# Nanobody variants against acyl carrier protein

The target, acyl carrier protein from Enterobacteriaceae: MPPSLAEVIHLIRSRCDGAPGFITTETRLVSGLGFCSDDMEELLHEAEWRFGVRFPSDENALRELFTLRPHEYLLTPQESQPLSPAWVLCRLRGAPLPVQADISVGDFFRGLTALCLKGGEM

The starting nanobody: QGQLVESGGGLVQPGGSLRLSCADAGDIFSHNIMAWYRQAPGKERELVARIYPSGYTKYADFVKGRFTISRDNAKSTLYLQMNSLKPEDTAMYYCARDDRYDPDLIYWGQGTRVTVSA

Predicted complex (target, then binder):
């Protein structure tokens, strides 16, 4: 059963320190709510538990699920750090540097819903 | 939903070790998110470690590899092995279980006191 947007927002709010203001589909998890990569990994594991889904562990599969760009990293913050192997390779090749993905609540909800619906088709 | 009963706290010298235990009488212990929190005098309660049914564990930054959360599903018991204890670790330690459906609901134990002093 896919969760409602209200259920997803409730979960996200429960993981914020203090009393965050309005959370909307446009609210960014990292820049808007202060989630670090550990918070993102925990959120995925908790959503799996509460909503009965399984997220892929592979960053490329996560990029497909959340419609991320190739240089965005959701769960592996060390890859987006200066002097990491991925960072150095991008620097040497003149490619866009790796960055931590900062998805919106809406992006998370849509990816989670898509995962729930795909699981139901199997 | 059972009661959470912590044990294993006590007085220990810096550098020492303690193993905290938390018995949970709940029927579905192995299916729950479990955690340890602590509260030092004058401070807010803070997460120490969390363990998920998947086996994924999360530790607070201050742990720095000194503590290990684990569980024994056959005994419905949560553990926190604490090594290299520092005076800053002095606090009341609480076992916690998350509610499956309401993320605002957390079931707390009564706590066990840990004191680290010379």
């Amino acid at each position: 059963m896919p969760p409602s947007l209200a259920e997803v927002i409730h979960l996200i709010r429960s993981r914020c320190d203090g009393a965050p203001g309005f959370i909307t589909t446009e609210t960014r998890l990292v820049s808007g709510l202060g989630f670090c990569s550990d918070d993102m990994e925990e959120l995925l594991h908790e959503a799996e538990w509460r909503f009965g889904v399984r997220f892929p562990s592979d960053e490329n599969a996560l990029r497909e699920l959340f419609t991320l760009r190739p240089h965005e990293y959701l769960l592996t913050p060390q890859e987006s750090q200066p002097l990491s192997p991925a960072w150095v390779l991008c620097r040497l090749r003149g490619a866009p540097l790796p960055v931590q993905a900062d998805i919106s609540v809406g992006d998370f909800f849509r990816g989670l819903t898509a995962l729930c619906l795909k699981g139901g088709e199997m | 939903q059972g009661q959470l009963v912590e044990s294993g706290g006590g007085l220990v010298q810096p550098g020492g070790s303690l193993r905290l235990s938390c018995a949970d009488a709940g029927d579905i212990f192995s299916h729950n998110i479990m955690a340890w929190y602590r509260q030092a005098p004058g401070k807010e309660r803070e997460l120490v470690a969390r363990i998920y049914p998947s086996g994924y564990t999360k530790y607070a930054d201050f742990v720095k590899g000194r503590f290990t959360i684990s569980r024994d599903n056959a005994k419905s018991t949560l553990y926190l092995q604490m090594n290299s204890l520092k005076p800053e670790d002095t606090a009341m330690y609480y076992c916690a279980r998350d509610d499956r459906y309401d993320p605002d609901l957390i079931y707390w134990g009564q706590g066990t006191r840990v004191t680290v002093s010379a």

The site is mostly helical. It includes target H10, L11, S14 and R15, an acidic stretch of D38, D39, E41, E42 and E46, and nearby H45, W49 and R50. The binder's CDR2 loop faces the acidic stretch, CDR1 meets target W49, and CDR3 reaches from target H10 to R50.

All structures and effects on binding described here come from computational prediction, not measurement. Numbering is sequential along each chain, with no antibody scheme. Each trial makes one change to the reference, the best design so far.

## CDR2 and the acidic stretch

What does K to R at binder position 58 do? Predicted affinity falls. K58 forms salt bridges with target D39 and E42 and lies against D38. Arginine keeps the charge, but the variant has no reliable modelled placement, so contacts cannot explain the loss.

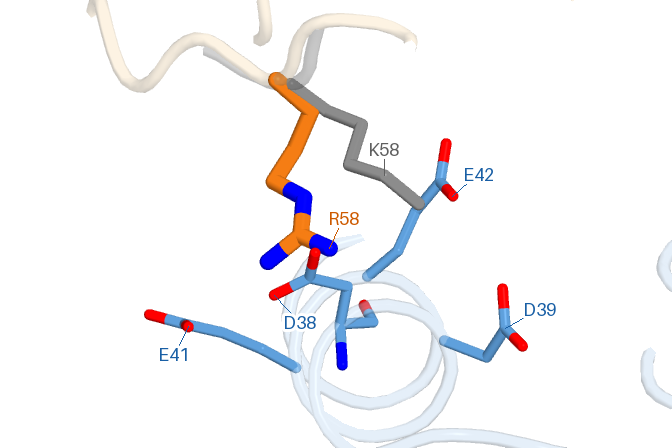
K to R at 58, overlaid on the reference pose, with the old side chain gray, the new one orange and target D38, D39, E41 and E42 blue. Here and below, any dashes link polar atoms that lie close in one sampled model; the text follows the consensus of the predictions, so the two can differ.

How does R to Y at binder position 50 fare? It comes out behind in the prediction. Binder R50 pairs with target E42, although it also sits near the like charge of target R15. Losing the salt bridge probably costs more than easing that repulsion gains.

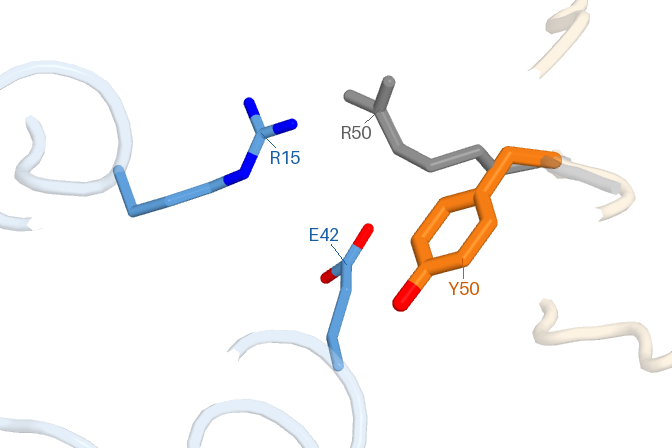
R to Y at 50, overlaid near target R15 and E42.

What follows from Y to I at binder position 56? The modelled interaction gets weaker. Y56 rests against target E41, E42 and H45, a surface that a smaller, branched side chain may cover poorly.

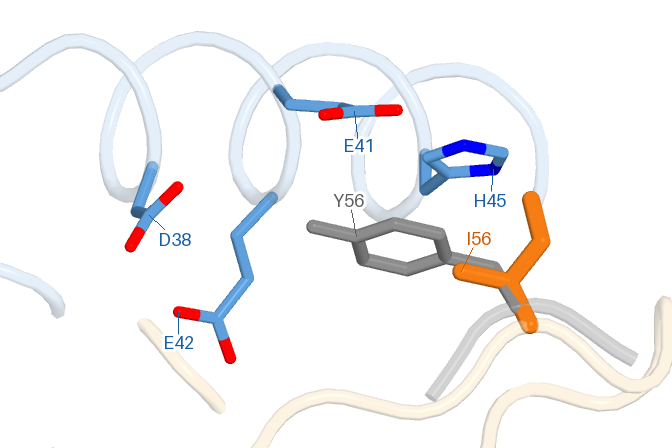
Y to I at 56, overlaid near target E41, E42 and H45.

And Y to K at binder position 52? This is expected to reduce affinity. Y52 hydrogen-bonds to target E42 and lies along H45 and E46. Lysine complements the local charge but apparently cannot replace the ring and its hydroxyl.

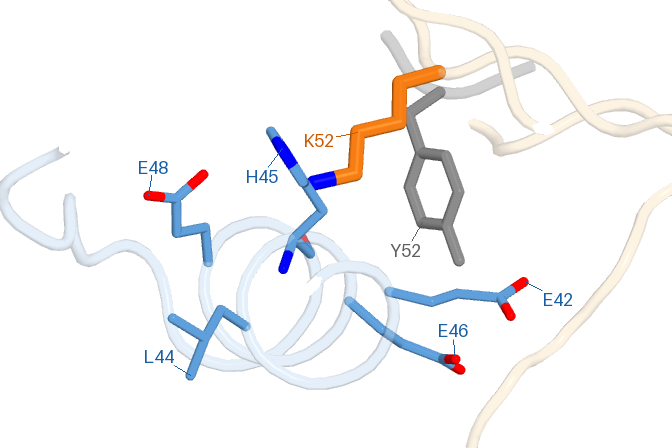
Y to K at 52, overlaid near target E42, H45 and E46.

What about T to I at binder position 57? Predicted affinity rises, and this variant becomes the reference. Neither residue makes a lasting contact with the target, so the contacts leave the gain unexplained. An indirect effect on neighboring binder Y56 and K58 is possible.

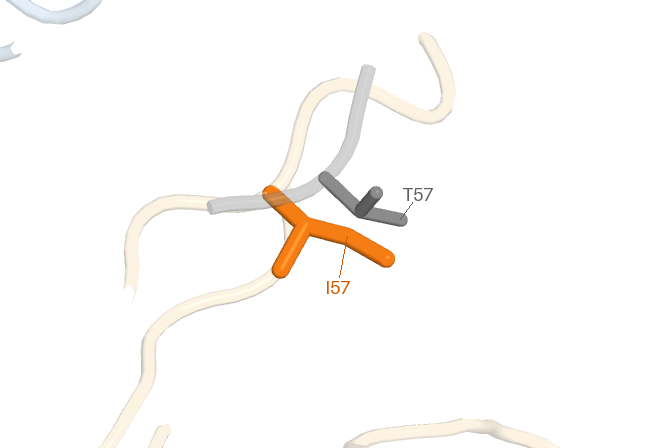
T to I at 57, with no target residue close enough to draw.

With I57 in place, what does Y to K at binder position 52 do? It comes out far behind in the prediction. Y52 still bonds to target E42 and touches H45 and E46, whereas the lysine variant cannot be placed with confidence. Losses in both backgrounds suggest that fit matters more here than added charge.

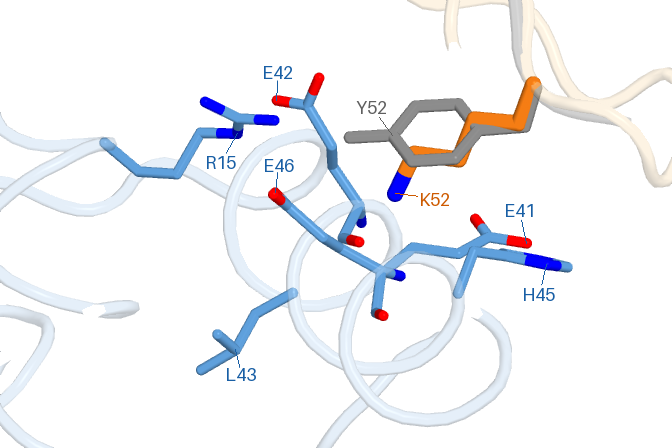
Y to K at 52, overlaid near target R15, E42, H45 and E46.

How does Y to N at binder position 56 compare? Predicted affinity falls sharply. In this reference, Y56 hydrogen-bonds to the backbone of target D38 as well as covering E41, E42 and H45. Asparagine can form hydrogen bonds too, but is probably too short to span this patch.

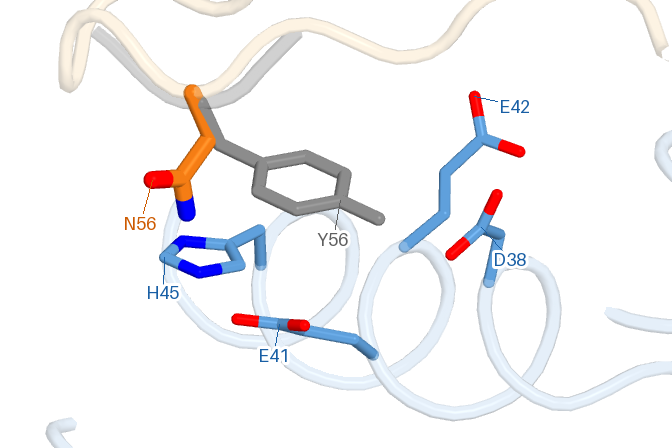
Y to N at 56, overlaid near target D38, E41, E42 and H45.

## CDR1 and CDR2, from target W49 to D38

What happens with N to R at binder position 32? The change is predicted to be strongly deleterious. N32, in CDR1, sits against target W49. The variant's placement is uncertain, but a long, charged side chain may be hard to accommodate beside that ring.

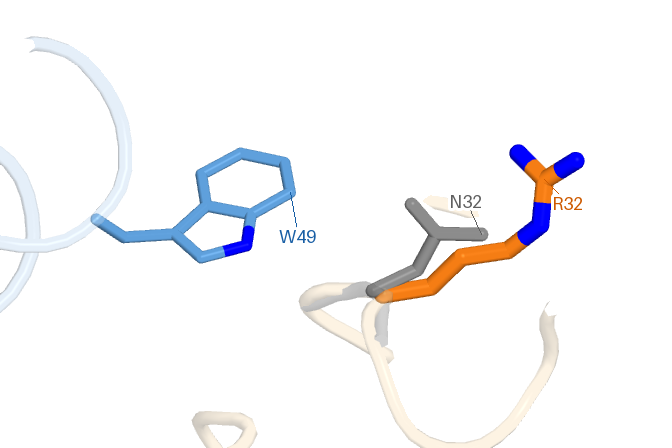
N to R at 32, overlaid near target W49.

What is the effect of Y to H at binder position 56? The modelled interaction gets much weaker. Histidine keeps an aromatic ring, but a smaller one without the hydroxyl. It likely cannot reproduce tyrosine's reach across target D38, E41, E42 and H45.

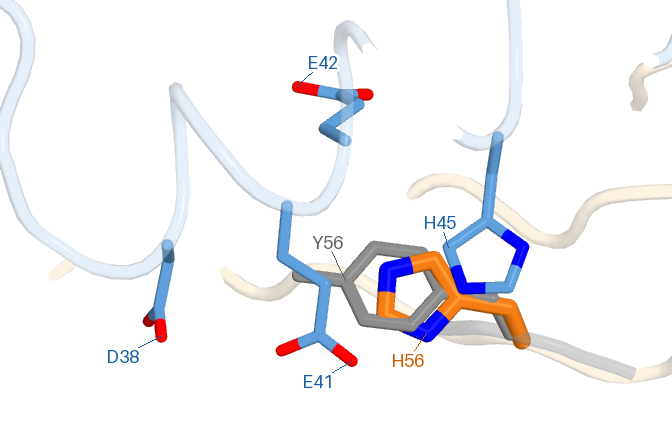
Y to H at 56, overlaid near target D38, E41, E42 and H45.

Where does R to D at binder position 50 lead? It is expected to reduce affinity greatly. Aspartate could in principle attract target R15, but it replaces the salt bridge to target E42 with a like charge. Together with the tyrosine result, this points to E42 as the more important partner.

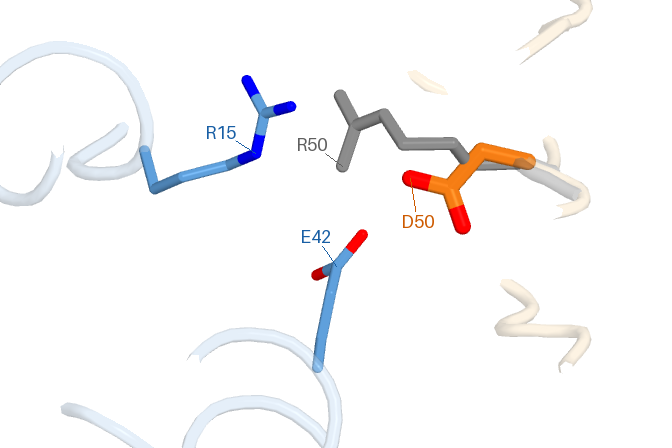
R to D at 50, overlaid near target R15 and E42.

And Y to E at binder position 56? Predicted affinity drops steeply. The ring that lies against target E41, E42 and H45 gives way to a carboxylate, plausibly adding repulsion to the loss of packing.

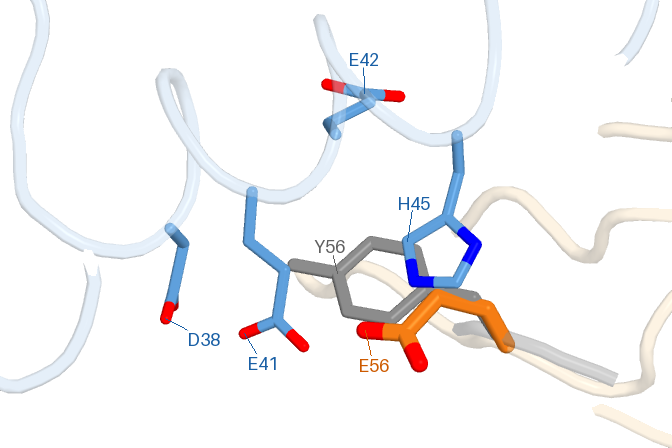
Y to E at 56, overlaid near target D38, E41, E42 and H45.

How does K to R at binder position 58 fare alongside I57? It comes out ahead in the prediction and is carried forward. Like lysine, R58 lies against target D38 and E42 and forms salt bridges with D39 and E42. The unchanged partners do not explain why this change lost earlier and gains now. Perhaps arginine's broad, flat charged group helps only when I57 supports the loop.

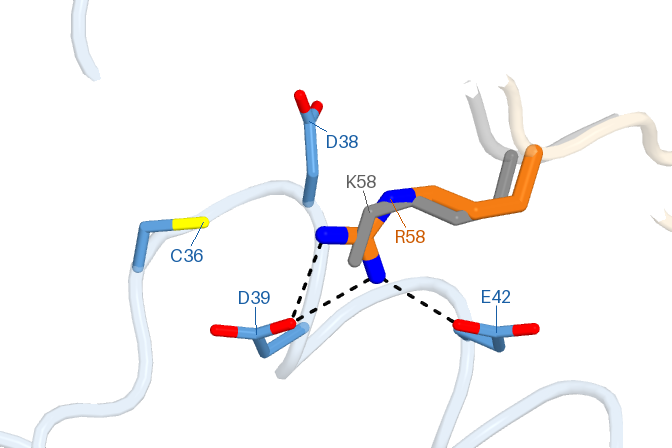
K to R at 58, with target C36, D38, D39 and E42.

What does N to K at binder position 32 bring? The modelled interaction becomes far weaker. N32 only grazes target W49 in this reference, so lost contact is a thin explanation. As with arginine, extra length or positive charge may disturb CDR1.

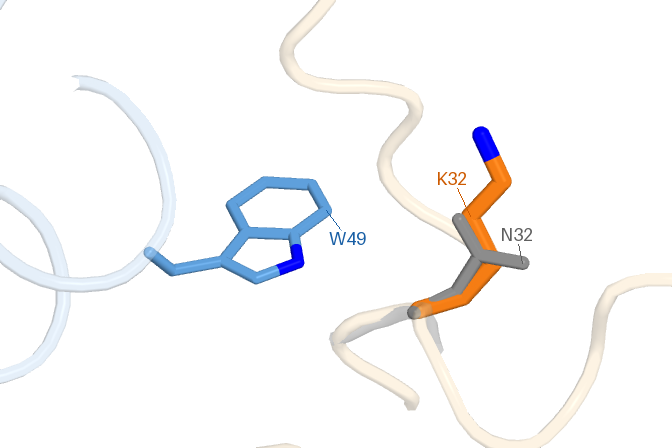
N to K at 32, overlaid near target W49.

What about Y to L at binder position 56? This variant finishes far behind in the prediction. Leucine offers hydrophobic bulk but no flat ring to lay across target E41, E42 and H45. All the replacements tried here suggest that the patch prefers tyrosine's particular size and shape.

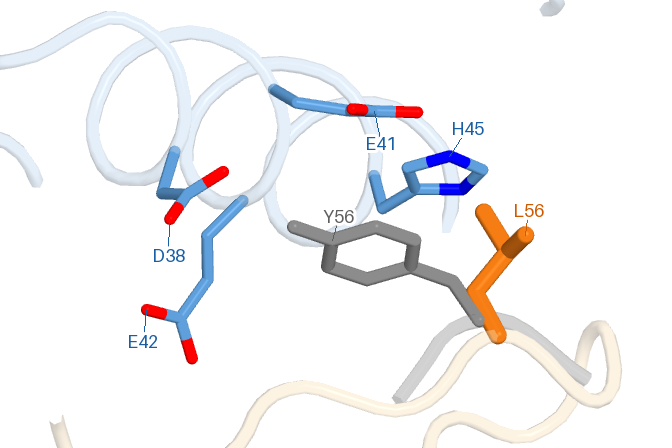
Y to L at 56, overlaid near target E41, E42 and H45.

## CDR3 and CDR1 around target W49 and R50

What comes of Y to W at binder position 101? It is predicted to be about neutral, and the reference keeps Y101. Either ring only brushes target R50. Neighboring binder R100 gains packing against that arginine and a hydrogen bond to its backbone, yet these extra contacts bring no clear advantage.

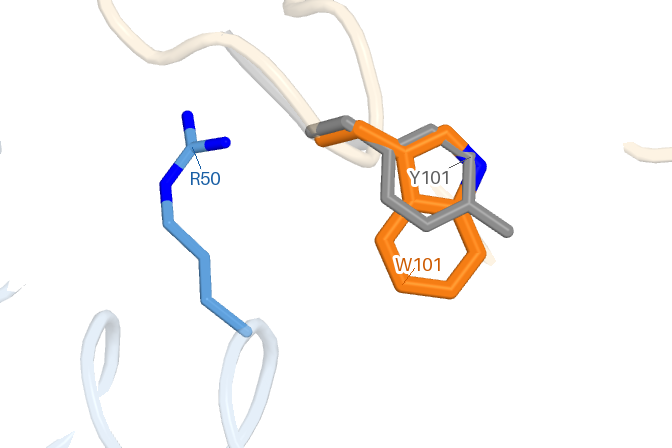
Y to W at 101, with target R50.

How does I to T at binder position 33 turn out? Predicted affinity falls a long way. I33 packs against target E46 and W49. Threonine keeps the branched shape but introduces a hydroxyl, which may be poorly satisfied against tryptophan's largely nonpolar surface.

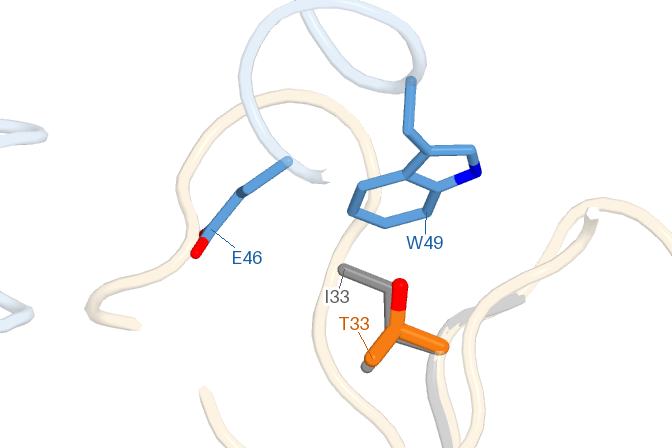
I to T at 33, overlaid near target E46 and W49.

And I to V at binder position 33? The change is expected to enhance affinity and joins the reference. V33 keeps the contact with target W49 and no longer touches E46. Valine and threonine are similar in size, so their opposite outcomes suggest a need for nonpolar character. Trimming isoleucine may also ease crowding near target E46.

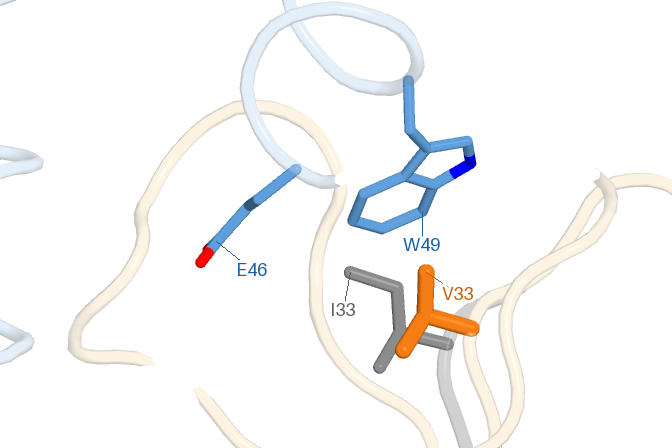
I to V at 33, with target E46 and W49.

## The whole interface

The best design overall combines I to V at position 33, T to I at position 57 and K to R at position 58. It comes out far ahead of the start in the prediction, with a confidently modelled interface.

Its sequence: QGQLVESGGGLVQPGGSLRLSCADAGDIFSHNVMAWYRQAPGKERELVARIYPSGYIRYADFVKGRFTISRDNAKSTLYLQMNSLKPEDTAMYYCARDDRYDPDLIYWGQGTRVTVSA

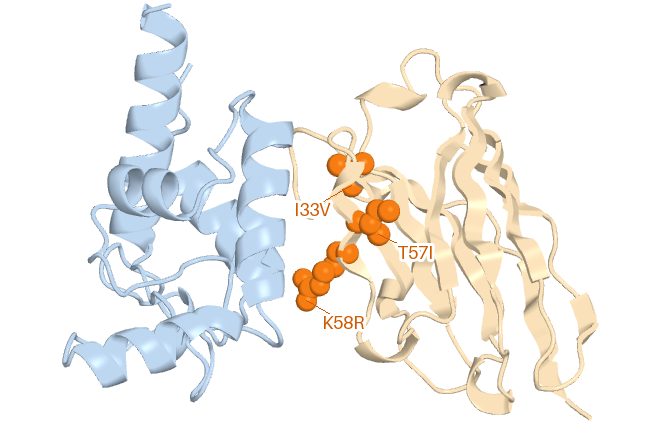
The final complex, with the target pale blue, the binder pale orange and side chains that differ from the start as orange spheres.

Along the target's acidic stretch, the predictions favor positive charge and aromatic packing in specific places. Binder R50 and R58 pair with target E42, and R58 also with D39, while binder Y52 and Y56 cover the surface around target E42 and H45. Isoleucine is favored at binder position 57 despite making no steady contact, and arginine beats lysine at 58 only in its company.

At target W49, the predictions favor a small nonpolar side chain at binder position 33, with asparagine retained at 32. Binder H31, P53, D98 and R100 also meet that tryptophan. Elsewhere, binder S54 bonds to target H45, binder D99 to target R50, and binder P103 and D104 engage the region around target H10. These supporting positions were not varied, so their preferences remain open.

The predictions argue against replacing either CDR2 tyrosine, removing the positive charge at binder position 50, putting a long basic residue at 32 or introducing a hydroxyl at 33. Even on this acidic surface, they favor positive charge only where it fits the local packing.